Designing a helical minibinder against a tail assembly chaperone E/41/14-like protein

The chemical problem at this site was to cover a greasy surface while accommodating the charges around it. The target, a tail assembly chaperone E/41/14-like protein from Hyphomicrobiales, presented leucines and isoleucines on its helices, interspersed with acidic and basic side chains and bordered by a highly charged loop. All structures and outcomes described here came from computation, and binding was never measured.

Target sequence: MLWKTQAHPLKHPITIGDKTYAAVMLREPDADALEAIDDLGMKEGERARIGQLKGLLCALADVPGEVIGKLHRDDFIALQEIAIPLLHPSEGSGAV

Starting binder: MSEEEEEERLIERMMRELERLIEEAVRELEESGLSEEKKERLFRIIVEIYRSVLRKLRDSGKSKEEKRRIVSRAIIAIAVIQFVIENSRN

Here is the predicted structure of the unmutated complex.
């Protein structure tokens, strides 16, 4: 089975220094990412804060955290939606 | 109270929080102005998260620490879904 991973194209590319980021890929979390996610500090009864949502993307993304901090609102929301299934492992590639 | 009993009570409390959040998220999804396609997709994701948690908590080979992490990550996932529902446009 071939992994089907695609970078999410940004509606609003981001330039930092001489590098332009036109896409962000979210990856399945490794152990460091899972630890970071566990440490986000979500409190019972409270809505997620923007800082926590940024931390989630920083843990999963293939770009530096300063890129995540500069995301346009529309790109931020789209990436959050992509992140959701990455937080709970799917059954794998054989589910059709 | 032993540490084991305290951990089990914590997991039970977190499961009640997860269930409460799921109920809230489903209500918010049903009341949202999102397209029917997006509502169906998000609902399926919510259901799969809950089913996955229940399946994993029944696994006798998992430690209580692993179970607590599973529930915690599910709570995070539902909180992200609530953010998407609230902030997405039709």
């Amino acid at each position: 089975m071939l992994w089907k991973t695609q970078a999410h194209p940004l509606k609003h590319p981001i330039t930092i220094g001489d590098k332009t980021y036109a896409a962000v890929m979210l990856r399945e979390p490794d152990a460091d990412a899972l630890e970071a996610i566990d440490d986000l500090g979500m409190k019972e009864g409270e809505r997620a804060r923007i800082g926590q949502l940024k931390g989630l993307l920083c843990a999963l993304a293939d770009v530096p955290g300063e890129v995540i901090g500069k995301l346009h609102r529309d790109d931020f929301i789209a990436l959050q939606e992509i992140a959701i299934p990455l937080l709970h492992p799917s059954e794998g590639s054989g589910a059709v | 109270m032993s540490e084991e009993e305290e951990e089990e009570r914590l997991i039970e409390r977190m499961m009640r929080e997860l269930e409460r959040l799921i109920e809230e998220a489903v209500r918010e999804l049903e009341e949202s102005g999102l397209s029917e396609e997006k509502k169906e997709r998000l609902f399926r994701i919510i259901v799969e998260i809950y089913r996955s948690v229940l399946r994993k908590l029944r696994d006798s080979g998992k430690s209580k620490e692993e179970k607590r992490r599973i529930v915690s990550r599910a709570i995070i996932a539902i909180a992200v879904i609530q953010f998407v529902i609230e902030n997405s446009r039709n």

The 90-residue binder laid its third helix along the site, with Phe83 against the target's Ile50, Leu53, Phe76, Ile77 and Gln80. Its first helix faced the charged loop, and its second ran beside the target's Glu81 and His88. Each round was compared with the parent sequence, the best design up to that point. All replacements were in the binder.

1. Ile45His, in the second helix, gave a predicted gain. The isoleucine had only grazed the target's Ile84, whereas histidine packed against both Ile84 and Pro85, and the binder's Leu42 came to rest on the target's Glu81. A flat, polar ring probably suited this edge of the hydrophobic surface better than a branched chain. His45 entered the parent sequence.

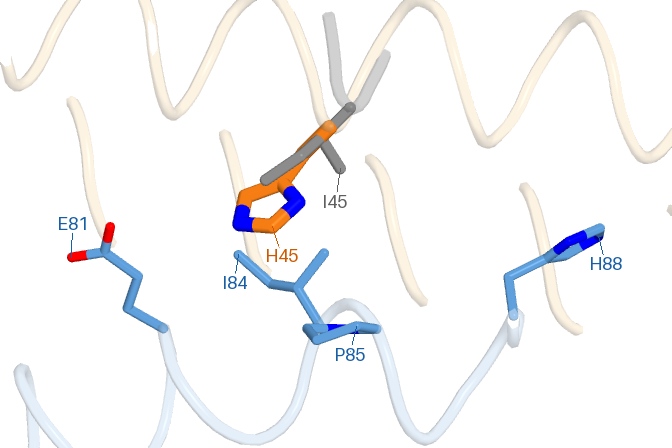
Ile45His near the target's Glu81, Ile84, Pro85 and His88, with the old side chain gray, the new one orange and target residues blue. These views use one predicted model apiece and draw its polar contacts as dashes; the description keeps to bonds found in a majority of the models.

2. Glu17Ala, in the first helix, left computed binding essentially unchanged. Alanine still touched the target's Glu44 but could not make the glutamate's hydrogen bond to the backbone of Gly45. That bond may have been worth little, or its loss may have been offset by new packing between the binder's Ile75 and the target's Glu44. The parent sequence kept Glu17.

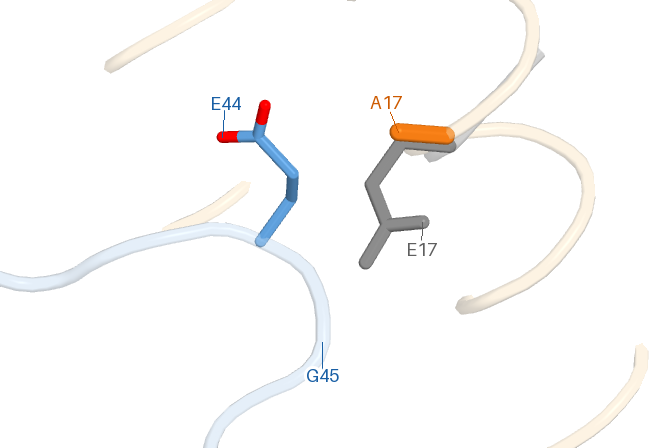
Glu17Ala beside the target's Glu44 and Gly45.

3. Arg73Asp, in the third helix, brought a large predicted loss and was discarded. The arginine had lain against the target's Leu34 and formed a salt bridge with Asp38. Aspartate did neither and put a negative charge near that acid, which probably added to the cost. The binder's Arg69 picked up a bridge to the target's Asp38, but Ala77 lost its packing on the target's Leu87.

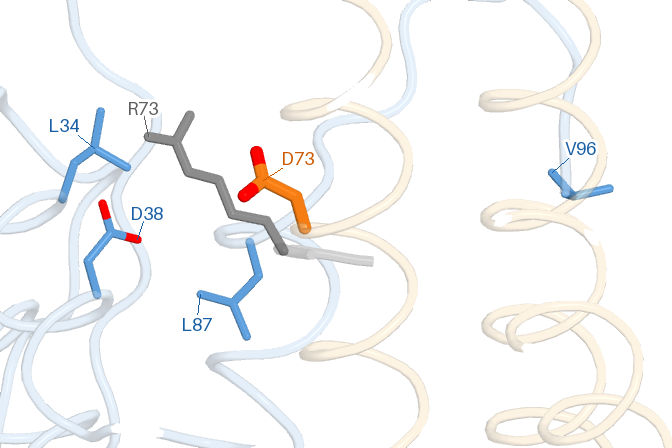
Arg73Asp with the target's Leu34, Asp38 and Leu87.

4. With Ala79Pro, computed binding went down. Proline packed against the target's Met42, which alanine had hardly reached, but the binder's Lys38 lost its salt bridge to the target's Glu81. Proline lacks the amide hydrogen needed for helical hydrogen bonding, so strain in the third helix plausibly outweighed the added contacts. Alanine was retained.

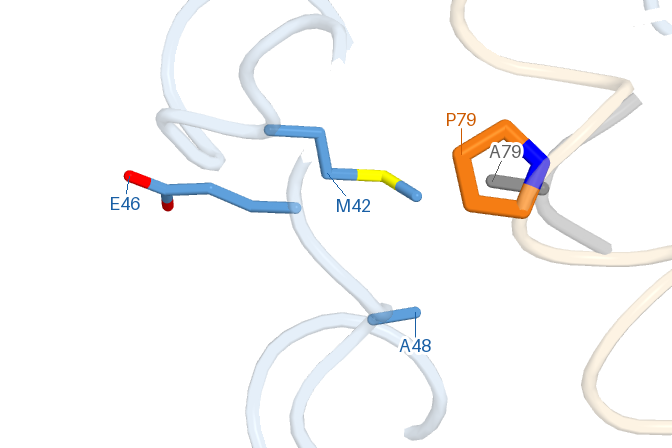
Ala79Pro near the target's Met42, Glu46 and Ala48.

5. Ala77Met, also in the third helix, was predicted to be damaging and was dropped. Methionine kept the alanine's contact with the target's Leu87 and extended to His88, which the binder's Glu48 and Ile49 also engaged in new ways. These added contacts did not explain the loss, although a long side chain may have crowded a space that suited a methyl group.

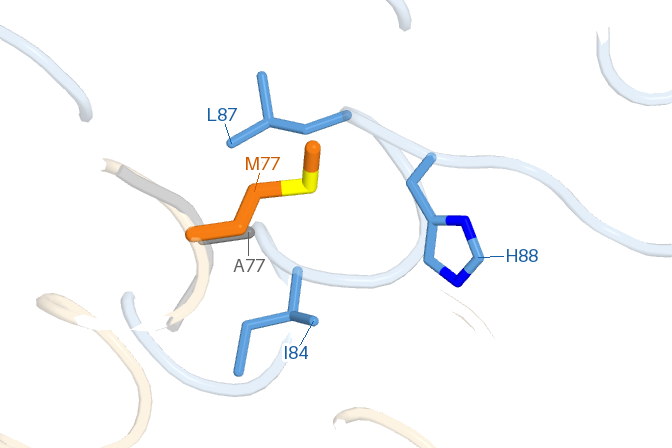
Ala77Met with the target's Ile84, Leu87 and His88.

6. The predicted effect of Glu28Trp, in the first helix, was negative. Glutamate had formed a salt bridge with Arg47 in the target's loop, and tryptophan merely packed against it. Aromatic rings can pair well with arginine, but here the opposite charge appeared to be worth more. Glu28 stayed.

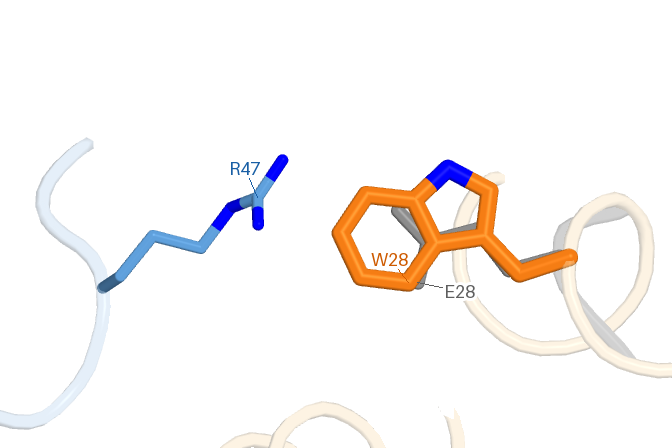
Ala-free close-up of Glu28Trp beside the target's Arg47.

7. Arg73Lys produced a predicted loss, smaller than that seen with aspartate. Lysine preserved the packing on the target's Leu34 but did not bridge to Asp38. Positive charge alone therefore seemed insufficient, and arginine's greater reach and broad guanidinium group were probably needed to serve both partners. The parent sequence kept its arginine.

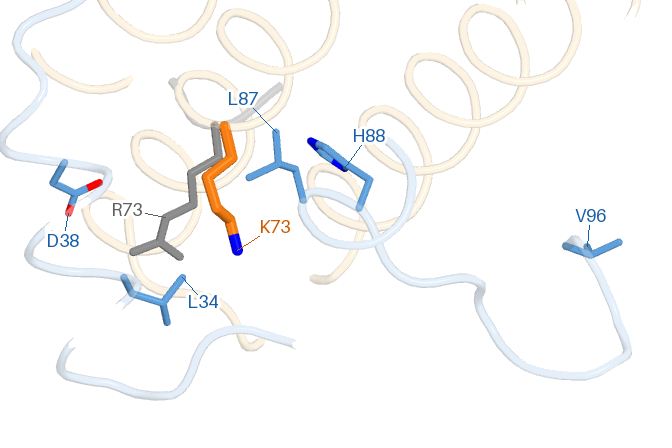
Arg73Lys with the target's Leu34, Asp38, Leu87 and His88.

8. Glu48Asp and Ala79Lys together were predicted to be advantageous. In the second helix, Asp48 only brushed the target's His88, where glutamate had made no lasting contact. Lys79 packed along the target's Met42 and hydrogen-bonded to the backbone of Lys43 and Glu46. Lysine suits such a loop, offering a hydrocarbon stem and an amine for exposed carbonyls. It looked the likelier source of the gain, but neither replacement was tried alone. Both were carried forward.

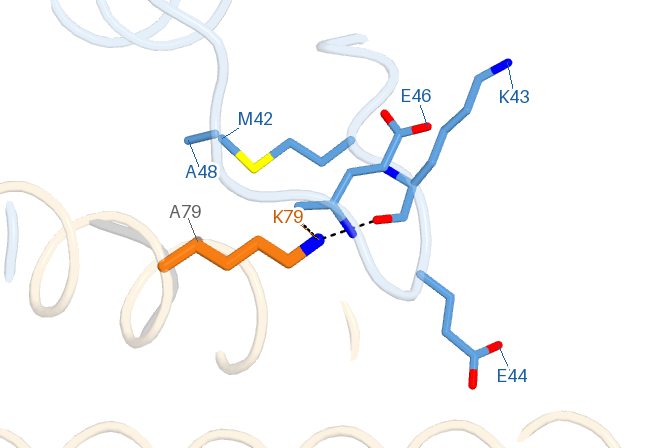
Ala79Lys with the target's Met42, Lys43, Glu44, Glu46 and Ala48.

9. Ser88Leu with Arg89His, in the binder's C-terminal tail, made no appreciable difference to predicted binding. Leucine, like serine, scarcely reached the target. Histidine traded a salt bridge with the target's Asp74, and an unfavorable approach to the target's Arg73, for a hydrogen bond to that arginine. Elsewhere, the binder's Lys38 lost the target's Glu81 and His45 slipped off Pro85. Gains and losses may have cancelled, and the pair was not adopted.

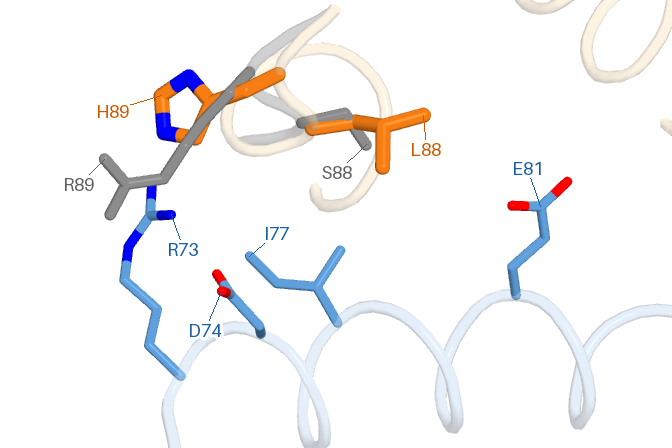
Ser88Leu and Arg89His near the target's Arg73, Asp74, Ile77 and Glu81.

10. Met14His was predicted to be tolerated, with no advantage. Neither side chain made a persistent contact with the target from this position in the first helix, so the interface probably had little to gain or lose. Methionine remained.

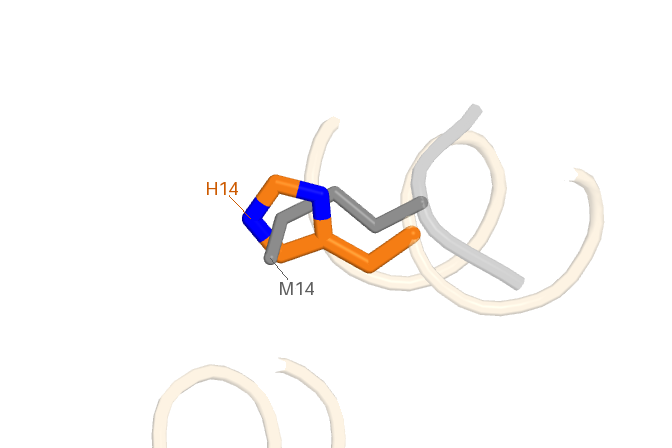
Met14His, with no target residue close enough to be drawn.

11. Computed binding held steady with Ser52Trp and Arg69Gln. Tryptophan reached from the second helix to the target's His88, which serine had not engaged. Glutamine, like the arginine before it, made only glancing contact with the target's Asp38. Both positions seemed peripheral, though opposing effects could not be excluded. The parent sequence stood.

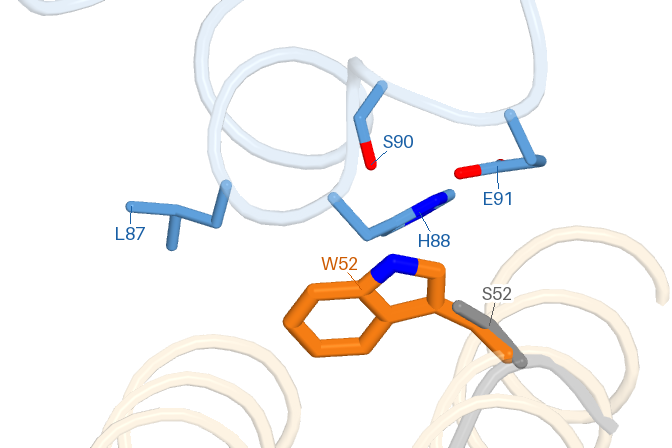
Ser52Trp near the target's Leu87, His88, Ser90 and Glu91.

12. Ile81Lys, in the third helix, drove computed binding down and was rejected. Lysine still packed on the target's Ile84, as isoleucine had, and the binder's Arg73 and Ile76 gained contact with the target's Leu87. However, the binder's Lys38 and Leu42 lost the target's Glu81, and His45 lost Pro85. A charge in this hydrophobic position probably disturbed the seating of the neighboring second helix.

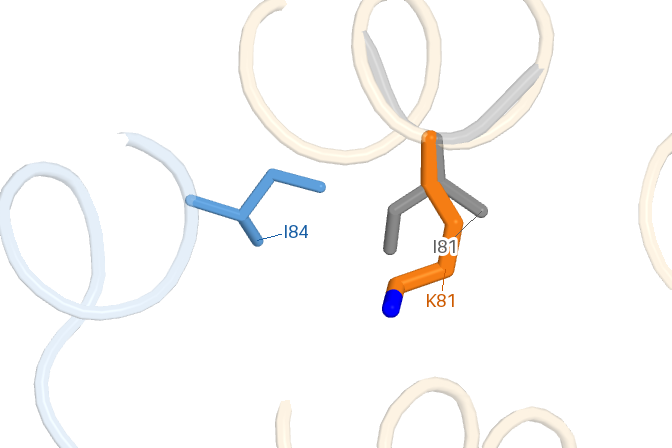
Ile81Lys beside the target's Ile84.

13. The combination of Ile49Thr and Val80Leu had a neutral predicted effect. Threonine kept the isoleucine's packing on the target's His88 and added a hydrogen bond. Valine had rested on the target's Gln80 and Ile84, whereas leucine left Gln80 and reached Leu53, Leu56 and Ala83 as well as Ile84. There appeared to be room for a larger aliphatic group, but the richer contacts brought no net benefit, and neither replacement was kept.

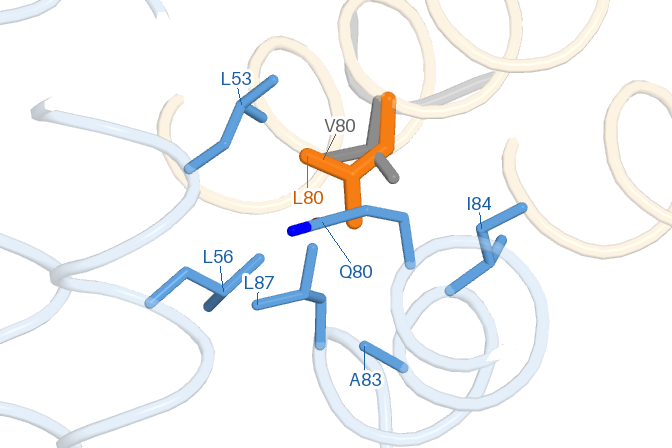
Val80Leu among the target's Leu53, Leu56, Gln80, Ala83, Ile84 and Leu87.

14. Ser52Trp on its own gave neither a predicted gain nor a loss. The indole again packed on the target's His88, where serine had offered nothing. This suggested that covering that histidine further was worth little, and that the tryptophan had not been masking a penalty from Arg69Gln in round 11. Serine stayed.

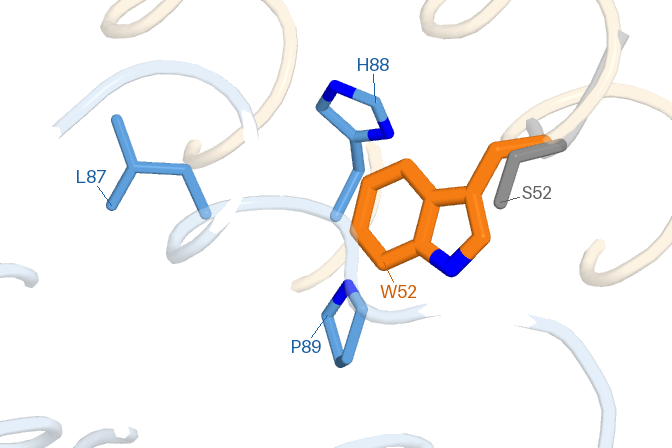
Ser52Trp with the target's Leu87, His88 and Pro89.

15. For Arg13Lys with Val80Gly, the predicted effect was negative. Lys13 formed a salt bridge with the target's Glu44, which arginine had scarcely contacted in the parent sequence. Glycine gave up the valine's packing on the target's Gln80 and Ile84, and the binder's Ala77 came away from the target's Leu87. A cavity and a less stable helix made glycine the likelier cause, although it was not tested alone. Both were discarded.

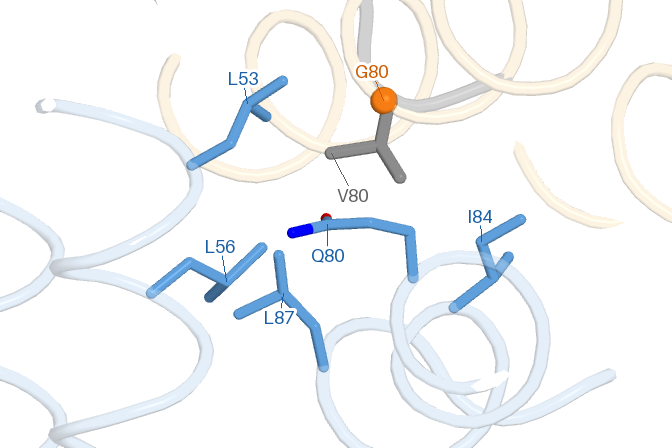
Val80Gly with the target's Leu53, Leu56, Gln80, Ile84 and Leu87.

16. His45Arg with Asp48Thr was predicted to be tolerated but was not taken forward. Arginine held the histidine's contact with the target's Ile84 and let go of Pro85. Threonine grazed the target's Ser90 in place of His88. The histidine ring thus seemed replaceable, and another side chain able to reach Ile84 might serve as well.

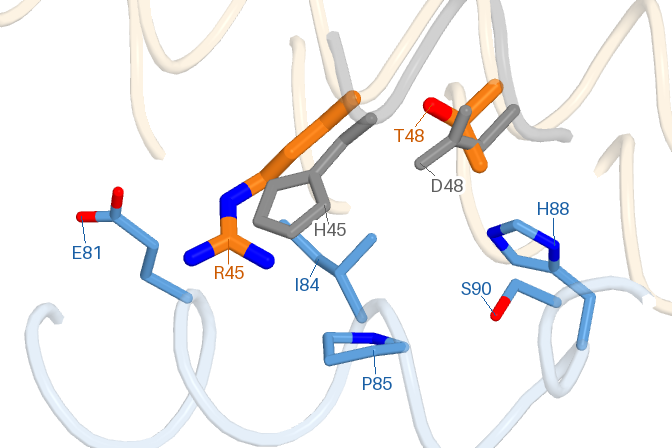
His45Arg and Asp48Thr near the target's Glu81, Ile84, Pro85, His88 and Ser90.

17. Arg89His alone left predicted binding where it was. This time histidine made no lasting contact, so both the attraction to the target's Asp74 and the repulsion from the target's Arg73 disappeared. The two may have been roughly in balance. Arg89 was retained.

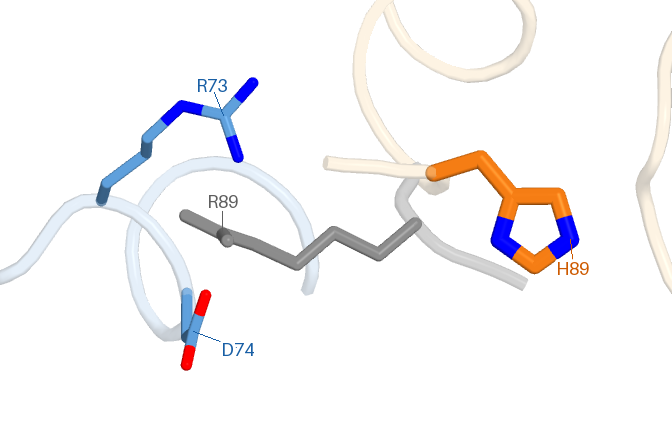
Arg89His near the target's Arg73 and Asp74.

The best design was the parent sequence established in round 8, carrying Ile45His, Glu48Asp and Ala79Lys. It showed a large predicted gain over the starting binder, and its interface was modelled with confidence.

Final binder: MSEEEEEERLIERMMRELERLIEEAVRELEESGLSEEKKERLFRHIVDIYRSVLRKLRDSGKSKEEKRRIVSRAIIAIKVIQFVIENSRN

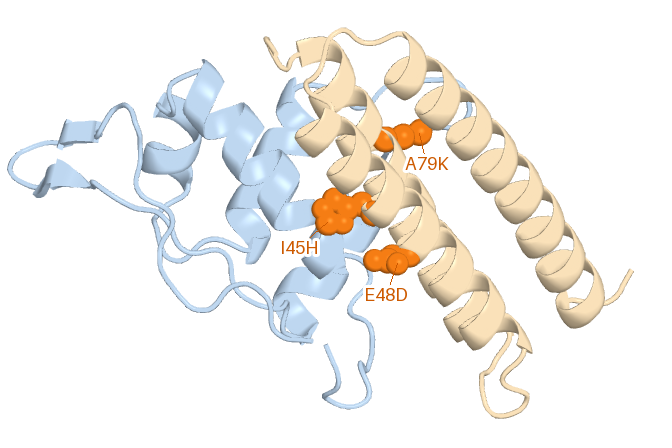
The whole final complex, with the target pale blue, the binder pale orange and side chains that differ from the start shown as orange spheres.

The predictions favored a hydrophobic face on the binder's third helix, with a small residue at 77, valine or leucine at 80 and isoleucine at 81, set against the target's Ile84 and Leu87. The binder's Ile76, Phe83 and Val84 completed this face but were never varied. Around it, the models preferred arginine at binder position 73 to span the target's Leu34 and Asp38, and glutamate at 28 to pair with the target's Arg47. They also favored a side chain at 45 that reached the target's Ile84 and, with the caveat that it arrived alongside Asp48, lysine at 79 to engage the loop backbone.

The predictions argued against acid or lysine at binder position 73, proline at 79, bulk at 77, tryptophan at 28, charge at 81 and probably glycine at 80. Additional contact with the target's His88 and changes to the binder's tail offered no computed benefit.